The starting design is a 66-residue minibinder that lays its first helix across the strands and loops of Immunity protein 53 from Actinomycetes, with its second helix alongside. All structures and binding changes here are computed, and none is measured in the lab.

Target: MTSNGAEATEQGWDAPWYRVRTERFQASFLPSADEPLDAVCNVDVEVRLTADESRWSATVFTLAEVERLMEKDSRTGESLSGRYFWCSDGLIVRDAGIDNITNVLTGLLDCGDFTQVLQRLDDD

Starting binder: MSKAEIRFLFRKFLRYGGNTAAFFDNASNRYSADFLDRLFRAFVAEGLVSEEVLEEARRYLREHVQ

The two are predicted to dock like this:
């Protein structure tokens, strides 16, 4: 259950998706099978907007997870030994967890930035 | 694997230019080698990529992802 203003009306597993529905969207996450939902820090998400049925995507990272990945790259040599990080539809959030990410998505709709931050998916 | 999942991840693959190495460098932090193999087999079954792309993906997985 959520404890904030996200107003999720329904959420649960529809494996492999973890889905969260609010009045304005359905977010469908692909989390790691053995990661607690409140610790999710690196996840693909698809968002379907209720208003027009449009579909949007992001890869959501916490800042800590980005740092961890860049540190790993410094040891392996990837990404110029961790001197940069790039993900084509990346969105960085401060705090982990499906509930926090859902709140961020709601806030992006509230402030009008959603369609600039997430990337549109076309079916064609 | 559902068609919705396959197509969602295929669109992600296309955002890396359809480049298997670039996609796997990122996606292997989230998905296992077995999942990625099943995904590309599903891409072929759905007509989204060629068998040549699948063989490239399998070669990459053997060489870089354990």
């Amino acid at each position: 259950m959520t404890s904030n203003g996200a107003e999720a009306t329904e959420q649960g597993w529809d494996a492999p998706w973890y889905r969260v529905r609010t009045e304005r969207f359905q977010a469908s996450f692909l989390p790691s099978a053995d990661e607690p939902l409140d610790a999710v820090c690196n996840v693909d998400v698809e968002v379907r907007l209720t208003a027009d049925e449009s579909r949007w995507s992001a890869t959501v990272f916490t800042l800590a997870e980005v740092e961890r990945l860049m540190e790993k790259d410094s040891r392996t040599g990837e990404s110029l030994s961790g001197r940069y990080f790039w993900c084509s539809d990346g969105l960085i959030v401060r705090d982990a967890g499906i509930d926090n990410i859902t709140n961020v998505l709601t806030g992006l709709l509230d402030c009008g930035d959603f369609t600039q931050v997430l990337q549109r998916l076309d079916d064609d | 694997m559902s068609k919705a999942e396959i197509r969602f991840l295929f669109r992600k693959f296309l955002r890396y230019g359809g480049n298997t190495a670039a996609f796997f460098d990122n996606a292997s932090n989230r998905y296992s080698a077995d999942f990625l193999d099943r995904l590309f087999r599903a891409f072929v079954a759905e007509g989204l990529v060629s068998e040549e792309v699948l063989e490239e993906a399998r070669r990459y997985l053997r060489e870089h992802v354990q």

On helix 1, binder F8 nestles among target W17, L30, V45, L121 and their neighbours, while binder K12 forms salt bridges to target D44 and D89. Binder R30 on helix 2 and Y31 in the following loop also reach target D44. Each round edits the reference, meaning the best design so far, and is compared with it.

Round 1 is E5D/Y31E, and predicted engagement of the target wanes sharply. Binder E5 lies against target P16 and W17, and binder Y31 hydrogen-bonds to target D44, but the variant cannot be placed reliably. A carboxylate beside D44 may be repelled, though neither edit is tested alone.

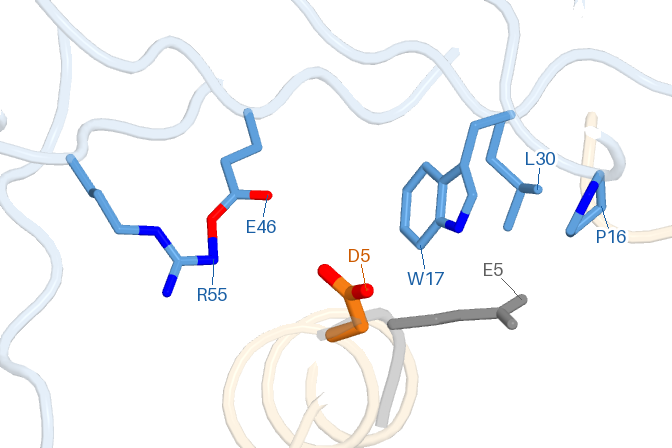
E5D near target P16 and W17, with the old side chain gray, the new one orange and target residues blue. In every panel, a dashed line is a polar contact in that particular model; the discussion ignores those that don't recur across predictions.

Round 2 is L9R, and the modelled grip loosens drastically. The helix 1 leucine touches target L30; with arginine, no dependable binding mode emerges. A long, charged side chain probably suits this nonpolar contact poorly.

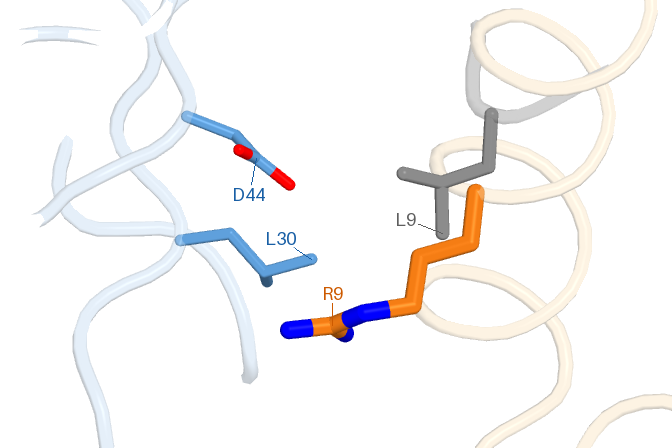
L9R beside target L30 and D44.

Round 3 is K12L/Y16M, whose computed effect on engagement is a large reduction. Besides its salt bridges, binder K12 hydrogen-bonds to target T59 and the A58 backbone, while binder Y16 rests on target W86. The variant's placement is uncertain. Leucine cannot make lysine's polar contacts, but methionine may share the blame.

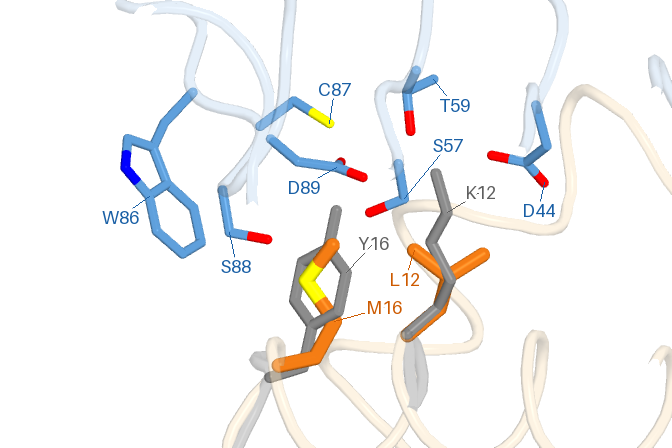
K12L/Y16M laid onto the reference pose, near target D44, W86 and D89.

In round 4, with F8V, the binder's predicted hold is much weaker. The ring spans a broad target patch from W17 to L121, and the valine variant finds no convincing position. Valine is presumably too short to fill that space.

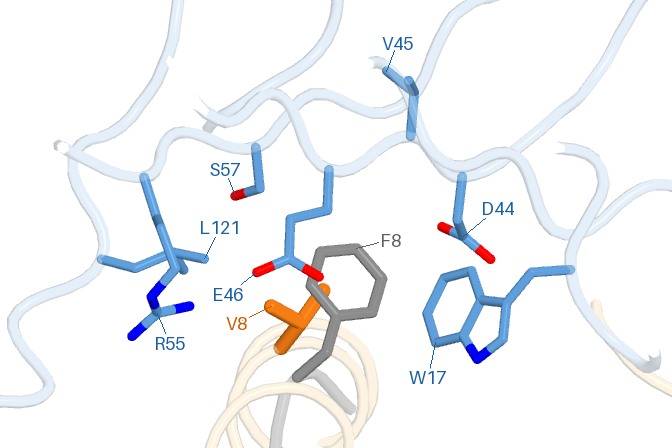
F8V among target W17, V45, E46 and L121.

Round 5 is R15Y, and modelled engagement persists about unchanged. Tyrosine keeps this helix 1 position's packing and hydrogen bond with target Q119, adding contact with target S88 and D89 and a hydrogen bond to the S88 backbone. The additions bring no evident benefit, so the starting design remains the reference.

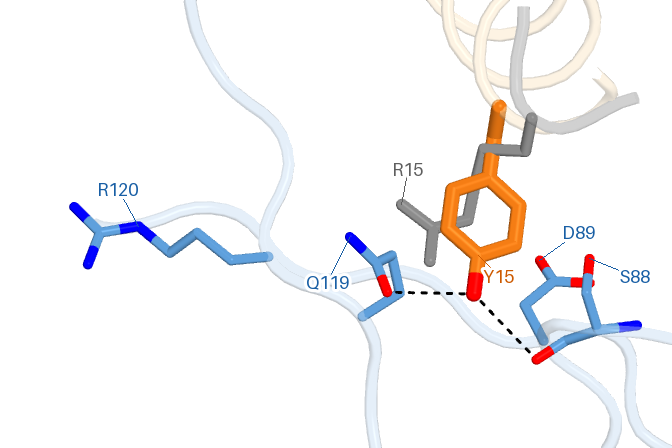
R15Y beside target S88, D89 and Q119.

Round 6 is K12S, and the predicted grip loosens severely. No trustworthy complex results. Serine is uncharged and too short to bridge target D44 and D89, so this single edit suggests that the acidic pair needs a positive charge within reach.

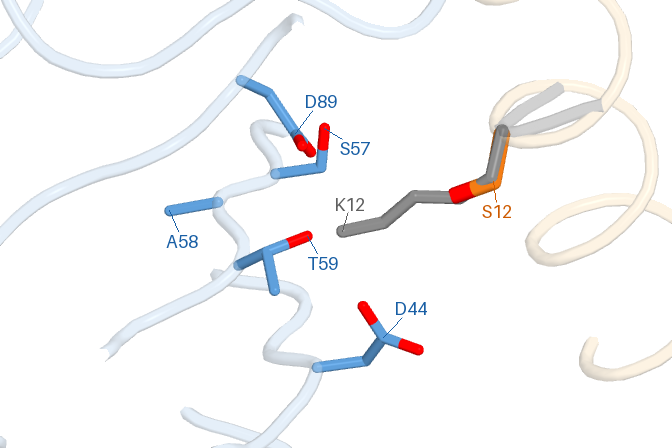
K12S laid onto the reference pose, near target D44, T59 and D89.

Round 7 is R11Q, and the computed effect is improved engagement. Both residues, on helix 1, lean on target L121 and hydrogen-bond to the target D122 backbone, but glutamine also packs against D122. A shorter, neutral donor may fit this loop more snugly. The R11Q variant becomes the reference.

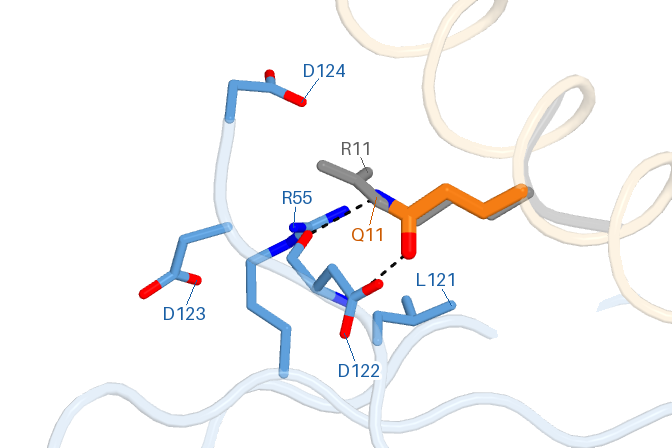
R11Q beside target R55, L121 and D122.

In round 8, with Q11I, the modelled hold is weaker. Isoleucine keeps target L121 but loses both contacts with target D122. Its inability to hydrogen-bond likely matters, and a new salt bridge from binder R7 to target D123 does not compensate. Q11 stays.

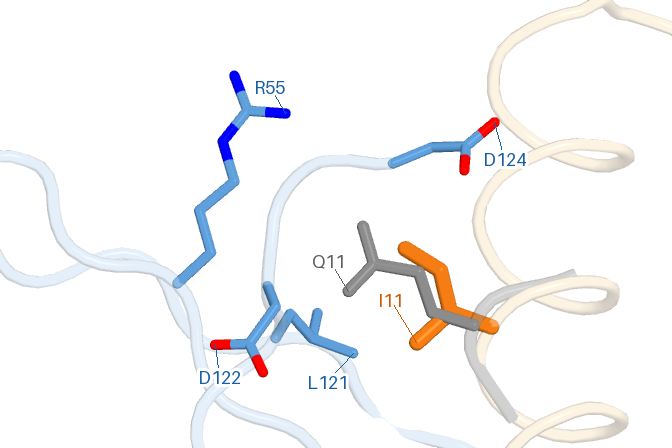
Q11I beside target L121 and D122.

Round 9 is F8H, and predicted engagement wanes steeply. The variant has no reliable docked arrangement. Histidine is aromatic but smaller and more polar, so it probably cannot replace phenylalanine against target W17, L30 and V45.

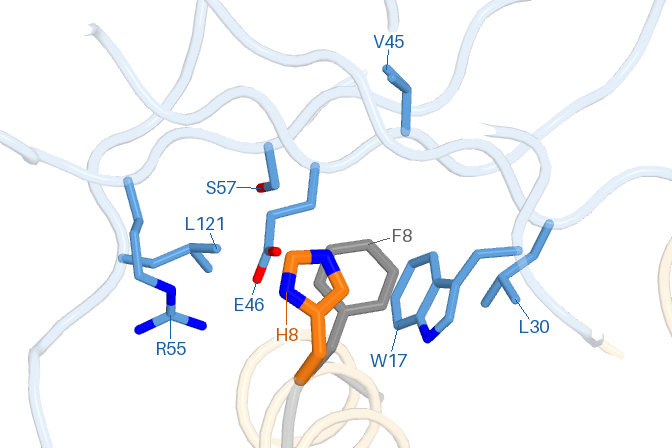
F8H laid onto the reference pose, among target W17, L30 and V45.

Round 10 is Y16S, and the computed grip neither tightens nor loosens appreciably. In this reference, binder Y16 only grazes target C87 and S88, and serine makes no lasting contact. There seems little to lose here, and Y16 is retained.

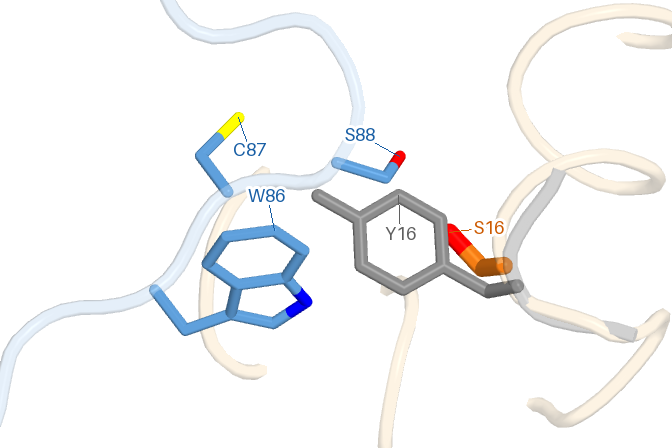
Y16S near target W86, C87 and S88.

Round 11 is A4E, with a favorable predicted effect on engagement. The helix 1 alanine scarcely reaches target W17, whereas glutamate lies against it and forms a salt bridge with target R19. These gains apparently outweigh the like charge of nearby target E46. A4E is carried forward.

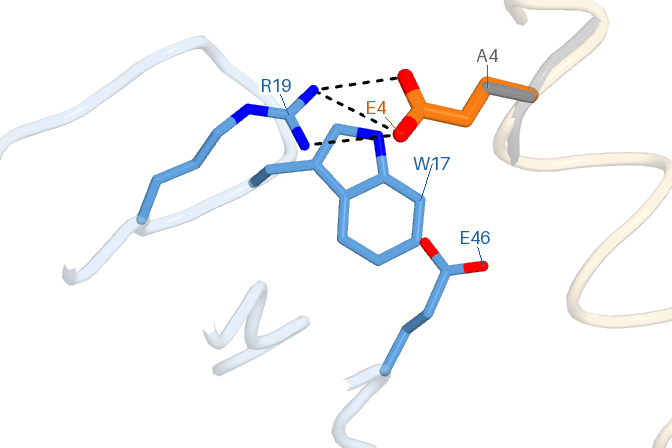
A4E beside target W17, R19 and E46.

In round 12, with K12Y/R15K, the modelled hold is far weaker. Binder Y12 merely brushes target D44, T59 and D89, forfeiting both salt bridges. Binder K15 leaves target Q119 to bond with target S57 and D89. The loss of K12 is the likelier cause, given round 6, and a lysine one turn along does not rescue it.

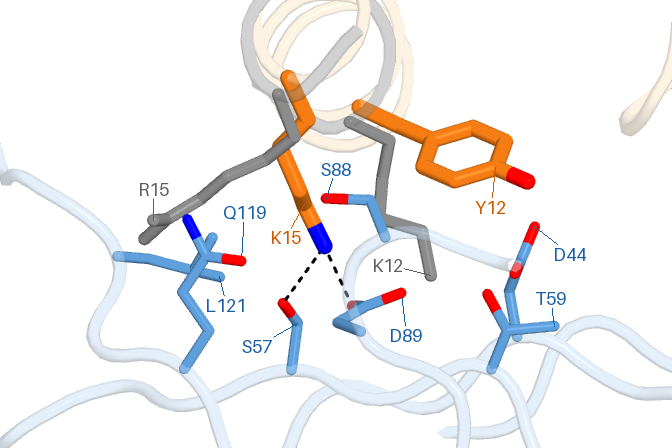
K12Y/R15K near target D44, S57, D89 and Q119.

Round 13 is E5L, and predicted engagement intensifies. In the reference, this helix 1 glutamate packs only against target P16; leucine covers target P16, W17 and L30, a nonpolar patch that plausibly prefers a hydrocarbon partner. Target L30 also gains binder Y31 and loses binder L9. E5L joins the reference.

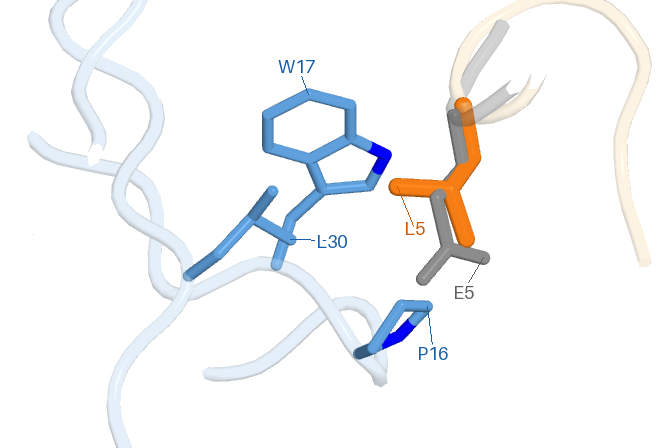
E5L beside target P16, W17 and L30.

Round 14 is E4F/Q11N, and the modelled grip loosens greatly. Binder F4 touches target W17 and E46 but has no salt bridge to target R19. The shorter binder N11 loses glutamine's hydrogen bond, here to target R55, and hardly reaches target L121. Either loss could be responsible, and neither edit is kept.

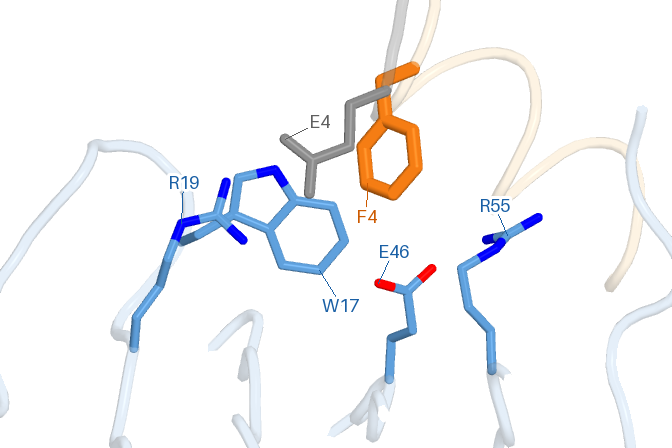
E4F beside target W17, R19 and E46.

Round 15 is R15L/D25R, and the computed effect is a gain in engagement. Binder L15 gives up the hydrogen bond to target Q119 but packs against it and target D89, while its backbone bonds to target S88. On helix 2, binder R25 replaces an acid close to target E78, rests against that residue and hydrogen-bonds to target S79. Relief of repulsion is plausible, but the contributions cannot be separated. Both edits are carried forward.

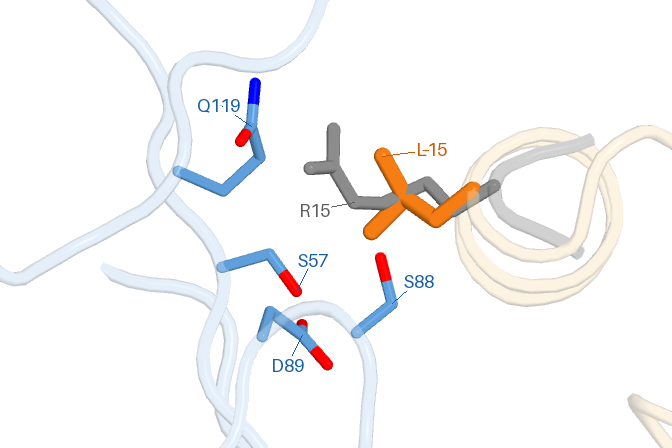
R15L beside target S88, D89 and Q119.

In round 16, with L9Y/R30H, the predicted hold is much weaker. Binder Y9 still touches target L30. Binder H30 shifts toward target L30 and S32, bonding to the target N42 backbone but losing arginine's salt bridge to target D44 and its packing around it. That loss is a reasonable suspect, although the bulkier tyrosine may contribute.

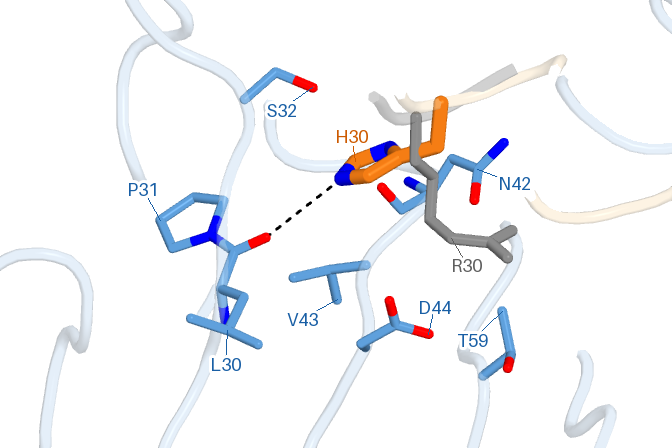
R30H near target S32, N42 and D44.

Round 17 is L5F/R7Q, and computed engagement wanes. Binder F5 meets the same target residues as leucine. Binder R7, on helix 1, packs against target R55 and forms a salt bridge with target D124, which Q7 only skims. The missing charge pair may explain the decline, but it is not isolated.

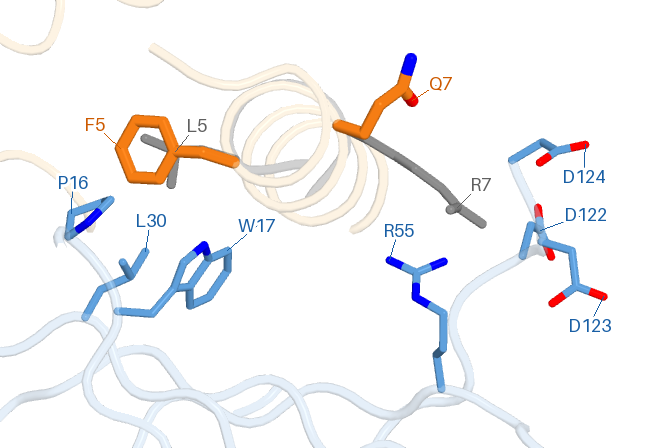
L5F/R7Q near target P16, W17, R55 and D124.

Round 18 is F8V on the current reference, and the predicted grip loosens. Valine retains target W17 and E46 but loses target L30, D44, V45 and L121. The penalty is smaller than in round 4, perhaps because the accumulated edits help keep the binder seated.

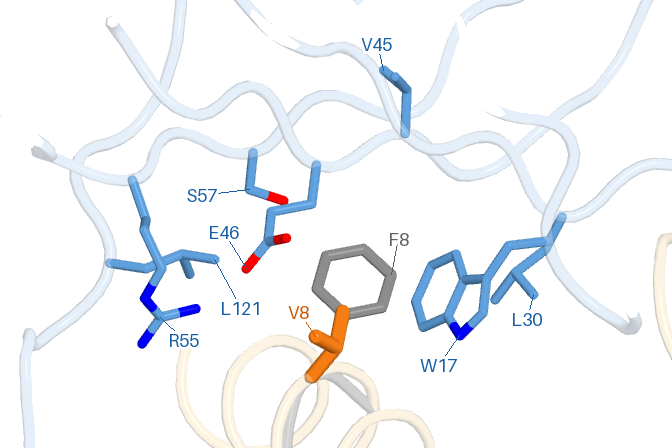
F8V among target W17, L30, E46 and L121.

The best design is the round 15 variant, A4E/E5L/R11Q/R15L/D25R relative to the start. Its interface is modelled with confidence, and its predicted binding ranks far above that of the starting design.

Final binder: MSKELIRFLFQKFLLYGGNTAAFFRNASNRYSADFLDRLFRAFVAEGLVSEEVLEEARRYLREHVQ

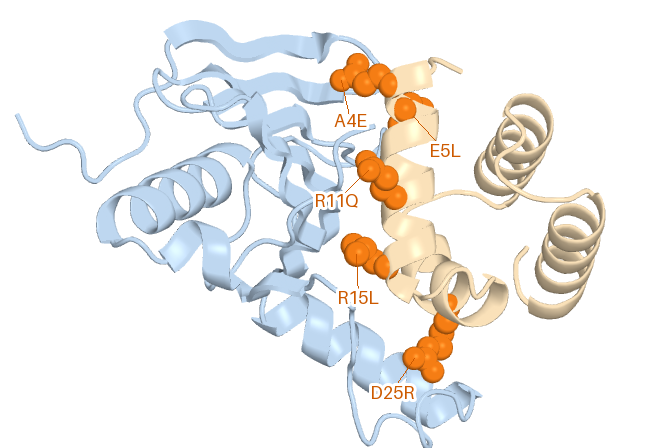
The final complex, with the target pale blue, the binder pale orange and side chains that differ from the start as orange spheres.

The predictions favor a binder anchored by F8, a large nonpolar ring on the target's W17, L30 and V45 surface, and K12, a long cation between target D44 and D89. Around these, they favor leucine at binder position 5 for the nonpolar patch, glutamate at 4 facing target R19, and glutamine at 11 bonding to the target D122 backbone. Evidence from paired edits is less direct, but supports binder R30 at target D44, binder R7 at target D124, and binder L15 together with R25, the latter beside target E78.

Binder positions 15 and 16 appear more tolerant, since R15Y and Y16S change little. The predictions argue against a smaller or more polar side chain at binder position 8, removal of the charge at 12, arginine at 9 and isoleucine at 11, and more tentatively against placing acids beside target D44 or E78.